The target is large ribosomal subunit protein bL9 from a Dehalococcoidia bacterium.

Target sequence: MRVIFLEDVPNVGRAGEIKEVANGYGRNFLIPKKLALLANSPATSRIEAQPKLIAQNQTDEALVELAHQLEEKEVILKARVGAKDRLYGSITSADIAAELQSSAGLAVDKRKIELAEPIHQLGSYEVAIRLAKDIMPRIKVTVTAEERD

Starting minibinder: DEEAREVFRRYGRVLYRAARYEGVSRRRAFYYLRLFRRVFRRRLRRGAEDAEELAERLLQVLIRMIQQ

Here is the predicted structure of the unmutated complex.
Amino acid sequence: MRVIFLEDVPNVGRAGEIKEVANGYGRNFLIPKKLALLANSPATSRIEAQPKLIAQNQTDEALVELAHQLEEKEVILKARVGAKDRLYGSITSADIAAELQSSAGLAVDKRKIELAEPIHQLGSYEVAIRLAKDIMPRIKVTVTAEERD
Amino acid sequence: DEEAREVFRRYGRVLYRAARYEGVSRRRAFYYLRLFRRVFRRRLRRGAEDAEELAERLLQVLIRMIQQ
């Protein structure tokens, strides 16, 4: 079985190491004593458990990865402006979602973008995205003037 | 509180070491640790989960991401 060590185990593994151990040793000693946890290999991640449990774990993993990618993103949107840097229209959650897809390949549901009201002026805005109840990365949305003929 | 803080330190250390062993940069390893801390604290504040069980689940998810 593959495990991740929680503590140093002399001649066996160090805390943070992921390695194969004998099934009996892992199941009857390492895991019950909180010395290691079961770690699934990506290459051997097949459906041997209930499909519902596997689907839930994959969903959580995808959300955490998406949150990780979003926390480092700046999104730049160009808009036509009128007087005093006020937009002719507005920038909506839909516009932000579309830009995330086109510029970064990140699929985000526009309804999860926490924008209290459409953006009506140039500037930089910090916008939270609610991926899950407890996973809310923040992106930087920068609205700049679109050049015209 | 104090028990939750100790759980975070223990499992956070393991997460960081695992990332480094897998060749993840210090900067990305710190990002994984920050993400772990944010989710861990938020879920505990809501009072629905045991701290050690939550930390174990989060560690296992993040380790899969690191190995990919």

All structures and binding outcomes here are computed predictions, not measurements.

## Step 1: Position 59

Binder Leu59, in helix 3, rests against target Ile4. True or false: Leu59→Pro is predicted to cost the binder some binding.

Result: True, a great deal. No reliable pose emerges, probably because proline disrupts the helix. The starting design remains the parent sequence.

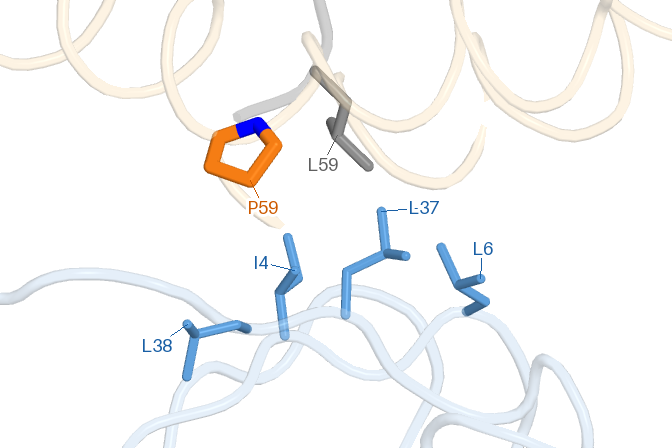
Leu59→Pro overlaid on the earlier pose near target Ile4 and Leu37, with the old side chain gray, the new one orange and target residues blue. In every panel, a dashed line is a polar contact in that particular model; the text goes by what most predictions agree on, which may be fewer bonds.

## Step 2: Positions 28 and 62

Binder Arg28 (helix 2) has no stable contact, while Leu62 (helix 3) meets target Val64. Would you expect Arg28→Tyr + Leu62→Phe to improve or spoil binding?

Result: The pair spoils predicted binding and is dropped. The pose becomes uncertain, so contacts cannot explain why.

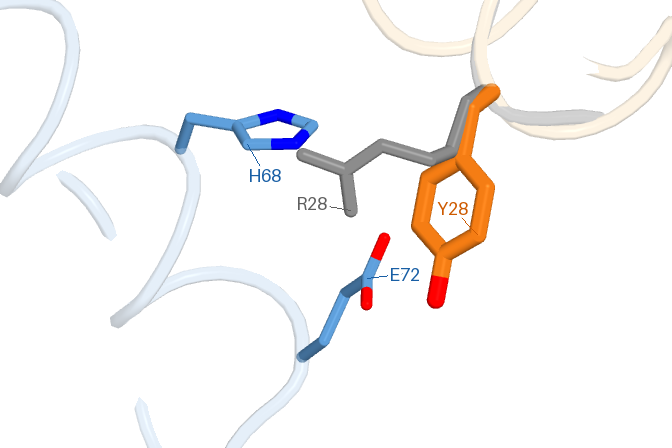
Arg28→Tyr overlaid on the earlier pose near target His68 and Glu72.

## Step 3: Position 31

Binder Tyr31, in helix 2, hydrogen-bonds to the backbone of target Ala67 and His68 and touches Glu71. Does Tyr31→Phe retain less predicted affinity than the parent sequence?

Result: No, it holds more and is carried forward. The pose shifts, Phe31 lies against target Ala67, Glu71 and Pro137, and binder Arg27 gains a salt bridge to target Glu126. Removing the hydroxyl probably lets the ring settle on this partly nonpolar patch.

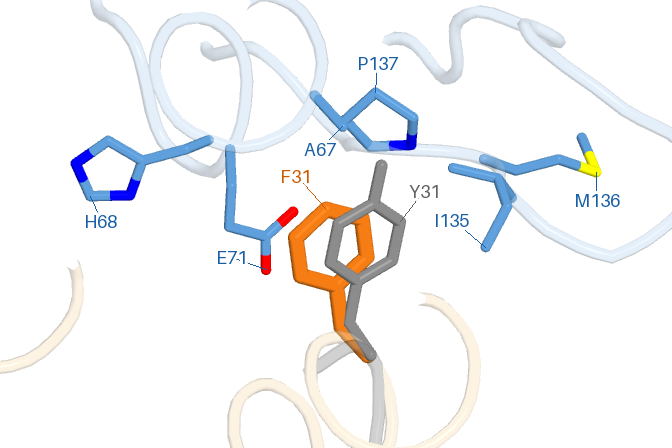
Tyr31→Phe, with the binders superimposed, near target Ala67, Glu71 and Pro137.

## Step 4: Positions 10 and 35

Binder Arg10 (helix 1) pairs with target Glu7 and bonds to the Lys34 backbone. Binder Leu35 (helix 2) contacts target Val64, Ala67 and Ile135. Predicted verdict on Arg10→Tyr + Leu35→Asn?

Result: Strongly detrimental, and discarded. No dependable pose remains. Losing the charge pair or placing an amide on a hydrophobic patch could each be responsible.

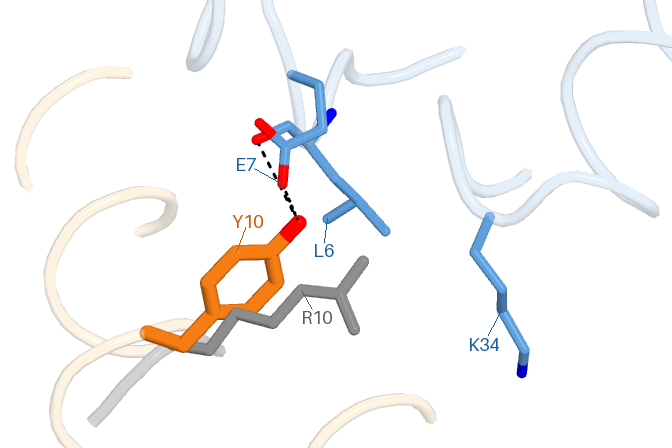
Arg10→Tyr near target Leu6, Glu7 and Lys34.

## Step 5: Position 48

Binder Ala48, in a loop, makes no lasting target contact. Does Ala48→Leu lose predicted affinity?

Result: No, it is roughly preserved, and the parent sequence stands. Leucine finds no steady partner either.

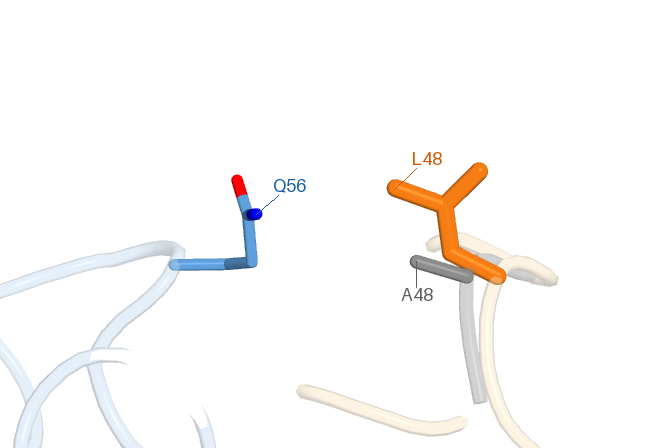
Ala48→Leu near target Gln56.

## Step 6: Positions 21 and 60

Binder Tyr21 (helix 1) covers target Gly16 and Glu17, and binder Gln60 (helix 3) hydrogen-bonds to the target's Leu38 backbone. True or false: Tyr21→Leu + Gln60→Leu would cost predicted binding.

Result: False; it stays about level, and the pair is not adopted. Leu21 keeps only target Glu17, while Leu60 meets target Leu37 and Thr44. Losses and gains may cancel.

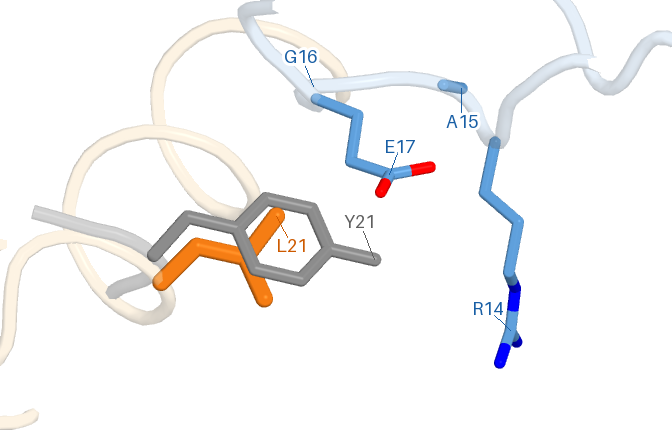
Tyr21→Leu near target Gly16 and Glu17.

## Step 7: Positions 27 and 60

Binder Arg27 (helix 2) pairs with target Glu126 and lies against Arg138; binder Gln60 bonds to the target's Leu38 backbone. Should Arg27→Lys + Gln60→Asn improve or spoil predicted binding?

Result: It spoils it and is rejected. Lys27 keeps the salt bridge but leaves target Arg138, and Asn60 only grazes target Leu38 and Ala39. Shorter reach may matter at either position.

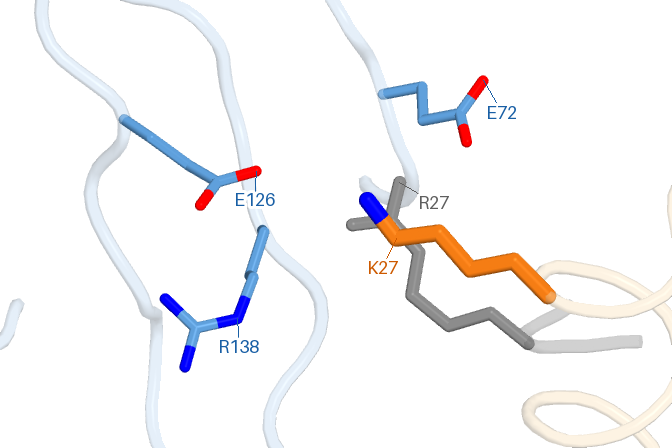
Arg27→Lys near target Glu72, Glu126 and Arg138.

## Step 8: Positions 39 and 43

In binder helix 2, Val39 touches target Asp60, and Arg43 forms salt bridges with Asp60 and Glu61. Does Val39→Ala + Arg43→Gly retain less predicted affinity?

Result: Yes, so the parent sequence stays. Both small residues scarcely reach the target, and glycine may also loosen the helix.

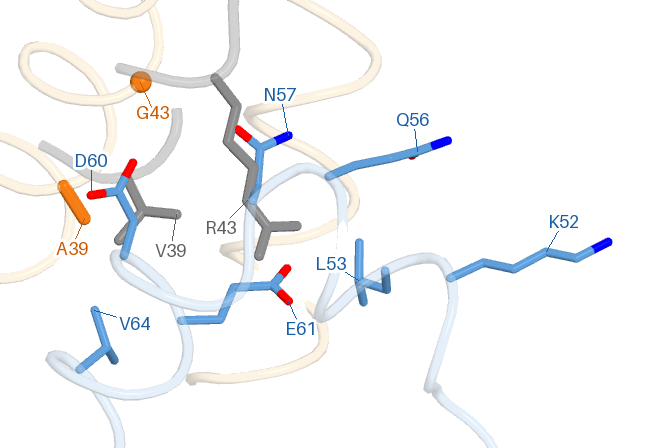
Val39→Ala + Arg43→Gly near target Asp60, Glu61 and Val64.

## Step 9: Positions 18 and 43

Binder Ala18 (helix 1) sits against target Gly16, and binder Arg43 pairs with target Asp60 and Glu61. Predicted verdict on Ala18→Leu + Arg43→Ser?

Result: Highly detrimental, and not kept. The model cannot place the binder confidently. Leucine may crowd target Gly16, or serine may fall short of the acids.

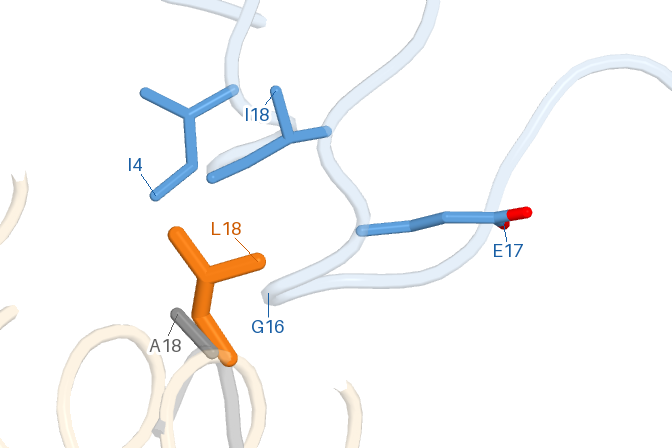
Ala18→Leu overlaid on the earlier pose near target Gly16 and Ile18.

## Step 10: Positions 38 and 43

Binder Arg38 (helix 2) contacts target Ala132 and Ile135 and pairs with Asp134; binder Arg43 still pairs with target Asp60 and Glu61. Does Arg38→Ala + Arg43→Gln lose predicted affinity?

Result: No, it gains, and becomes the parent sequence. Ala38 fits against target Asp134 and Ile135, Gln43 hydrogen-bonds to Asp60, and binder Phe31 and Tyr32 reach target His68. Less bulk may let the helix sit closer, outweighing the lost salt bridges.

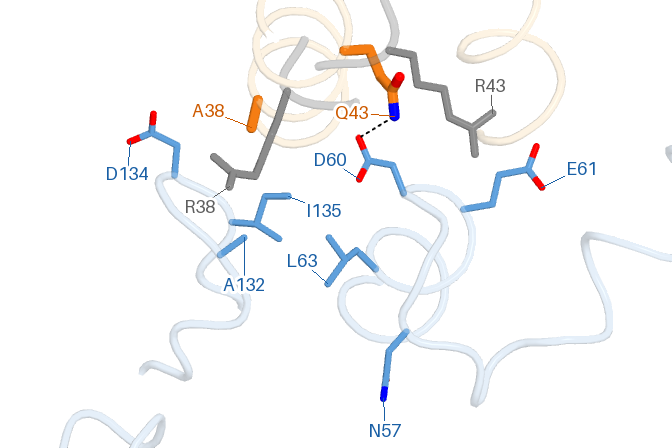
Arg38→Ala + Arg43→Gln near target Asp60, Asp134 and Ile135.

## Step 11: Positions 27 and 65

Binder Arg27 now pairs with target Glu72 and Glu126. Binder Met65 (helix 3) lies along target Val64, Glu65 and His68. True or false: Arg27→Tyr + Met65→Gln would cost predicted binding.

Result: True, and the pair is dropped. Tyr27 has no steady contact, while Gln65 bonds to target Glu65 and keeps His68 but leaves Val64. Lost charge pairing and lost hydrophobic contact are both plausible causes.

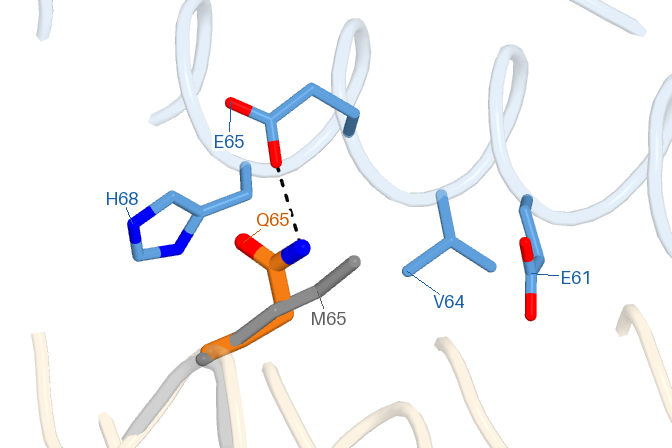
Met65→Gln near target Val64, Glu65 and His68.

## Step 12: Positions 31 and 57

Binder Phe31 spans target Ala67, His68, Glu71 and Pro137, while binder Arg57 (helix 3) has no regular partner. Would you expect Phe31→Leu + Arg57→Gln to improve or spoil binding?

Result: It badly spoils predicted binding and is discarded. Leu31 keeps only target Glu71, and Gln57 touches target Leu53. The missing ring is the likelier cause, though it is not tested alone.

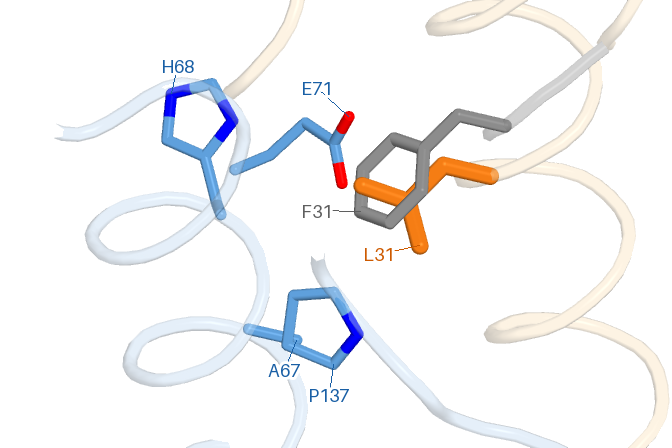
Phe31→Leu near target Ala67, His68, Glu71 and Pro137.

## Step 13: Positions 60 and 61

In binder helix 3, Gln60 bonds to the target's Leu38 backbone, and Val61 merely brushes target Glu61 and Val64. Does Gln60→Leu + Val61→Phe retain less predicted affinity?

Result: No, it holds more, and both edits are kept. Leu60 contacts target Leu37, and Phe61 reaches target Ile47, Glu61 and Val64. Added hydrophobic contact probably helps, though neither edit is isolated.

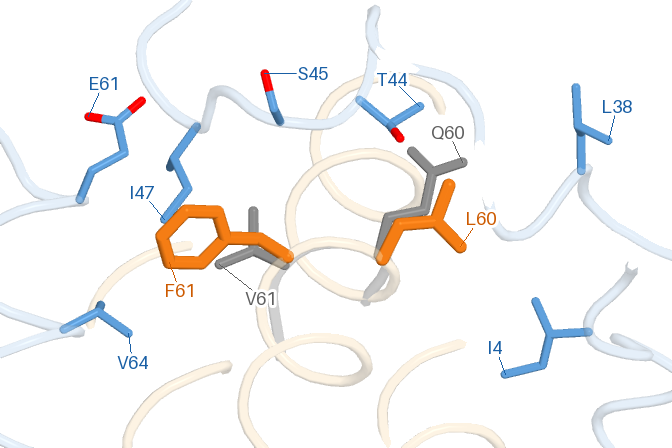
Gln60→Leu + Val61→Phe near target Leu38, Ile47, Glu61 and Val64.

## Step 14: Positions 39 and 48

Binder Val39 touches target Asp60, and binder Ala48 still lacks a stable contact. Predicted verdict on Val39→Leu + Ala48→Leu?

Result: Beneficial, giving a new parent sequence. Leu39 extends across target Asp60, Glu61 and Val64, and Leu48 meets target Gln50, Leu53 and Ile54. Binder Arg42 also gains a salt bridge to target Asp134. Ala48→Leu alone was neutral in an earlier background, so Leu39 may contribute more, or the edits may cooperate.

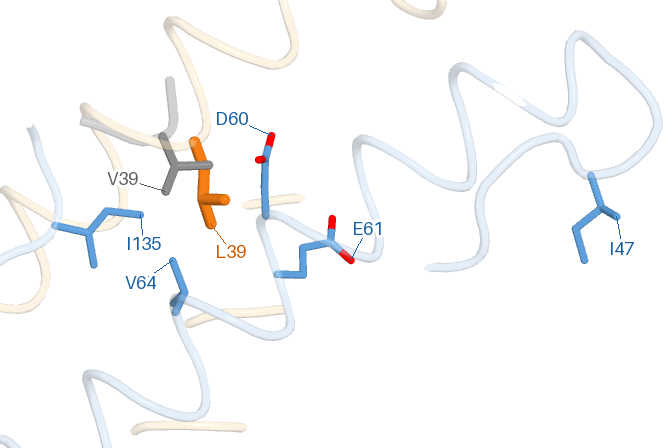
Val39→Leu near target Asp60, Glu61 and Val64.

## Step 15: Positions 11 and 22

In binder helix 1, Tyr11 rests on target Leu6, and Glu22 skims target Ile18. Does Tyr11→Leu + Glu22→Trp lose predicted affinity?

Result: No, it is about the same, and the parent sequence stands. Leu11 nearly loses target Leu6 while Trp22 settles on Ile18, perhaps an even trade.

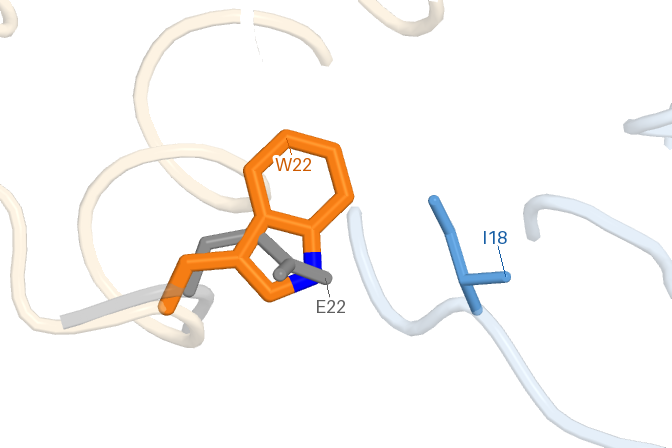
Glu22→Trp near target Ile18.

## Step 16: Positions 13 and 48

Binder Arg13 (helix 1) grazes target Ala15, and binder Leu48 contacts target Gln50, Leu53 and Ile54. True or false: Arg13→Met + Leu48→Arg would cost predicted binding.

Result: False; it is largely retained, but the pair is not adopted. Met13 has no steady partner, and Arg48 keeps only target Leu53. Both positions appear tolerant.

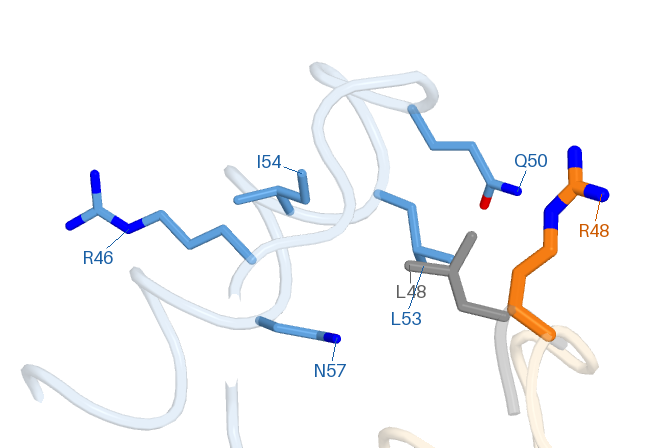
Leu48→Arg near target Gln50, Leu53 and Ile54.

## Step 17: Position 64

Binder Arg64, in helix 3, hydrogen-bonds to the backbone of target Ser41. Should Arg64→Asp improve or spoil predicted binding?

Result: Seemingly neither, so Arg64 stays. Aspartate makes no lasting contact, suggesting that this bond adds little.

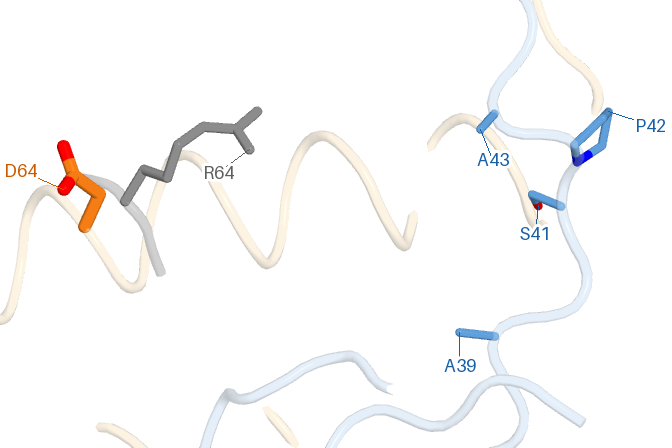
Arg64→Asp near target Ser41 and Pro42.

## Step 18: Positions 43 and 64

Binder Gln43 hydrogen-bonds to target Glu61 and the Asn57 backbone, and binder Arg64 to the target's Ser41 backbone. Does Gln43→Tyr + Arg64→His retain less predicted affinity?

Result: Yes, far less, and it is rejected. Tyr43 meets target Ile47, Glu48 and Asp60, and His64 has no stable contact. The pose shifts, separating binder Tyr11 and Val14 from target Leu6. Since position 64 tolerated aspartate, the bulky tyrosine is the likelier cause.

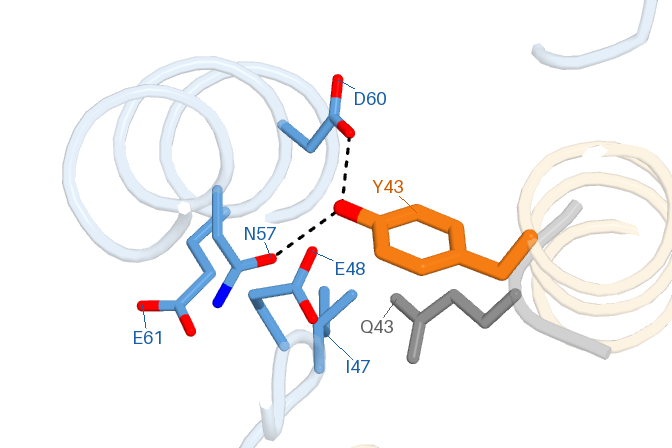
Gln43→Tyr near target Ile47, Glu48 and Asp60.

## What the predictions favor

The best design comes from step 14 and is predicted to bind far better than the start. It carries Tyr31→Phe + Arg38→Ala + Val39→Leu + Arg43→Gln + Ala48→Leu + Gln60→Leu + Val61→Phe.

Final minibinder: DEEAREVFRRYGRVLYRAARYEGVSRRRAFFYLRLFRALFRRQLRRGLEDAEELAERLLLFLIRMIQQ

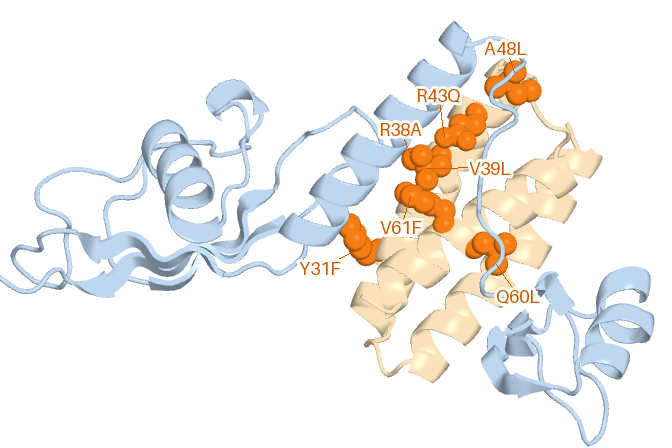
The final complex, with the target pale blue, the binder pale orange and side chains that differ from the start as orange spheres.

Most gains involve binder helix 2. The predictions favor phenylalanine at binder position 31, against target Ala67, His68 and Pro137, the only gain traced to a single edit. Paired edits support a small residue at 38 beside target Ile135, leucines at 35 and 39 against target Val64, and a medium-sized polar residue at 43 facing target Asn57 and Glu61. Binder arginines 10, 27, 42 and 46 complement the target's acidic residues.

Elsewhere, the favored design sets binder Tyr11, Val14, Leu59 and Ile63 on the hydrophobic patch of target Ile4 and Leu6, with nonpolar side chains at binder positions 60, 61 and 65. Binder positions 13, 48 and 64 look permissive.

The predictions argue against proline at binder position 59. More tentatively, since these edits came in pairs, they advise avoiding bulk at 18, a polar residue at 35, very small or aromatic residues at 43, and loss of the ring at 31 or the arginines at 10 and 27.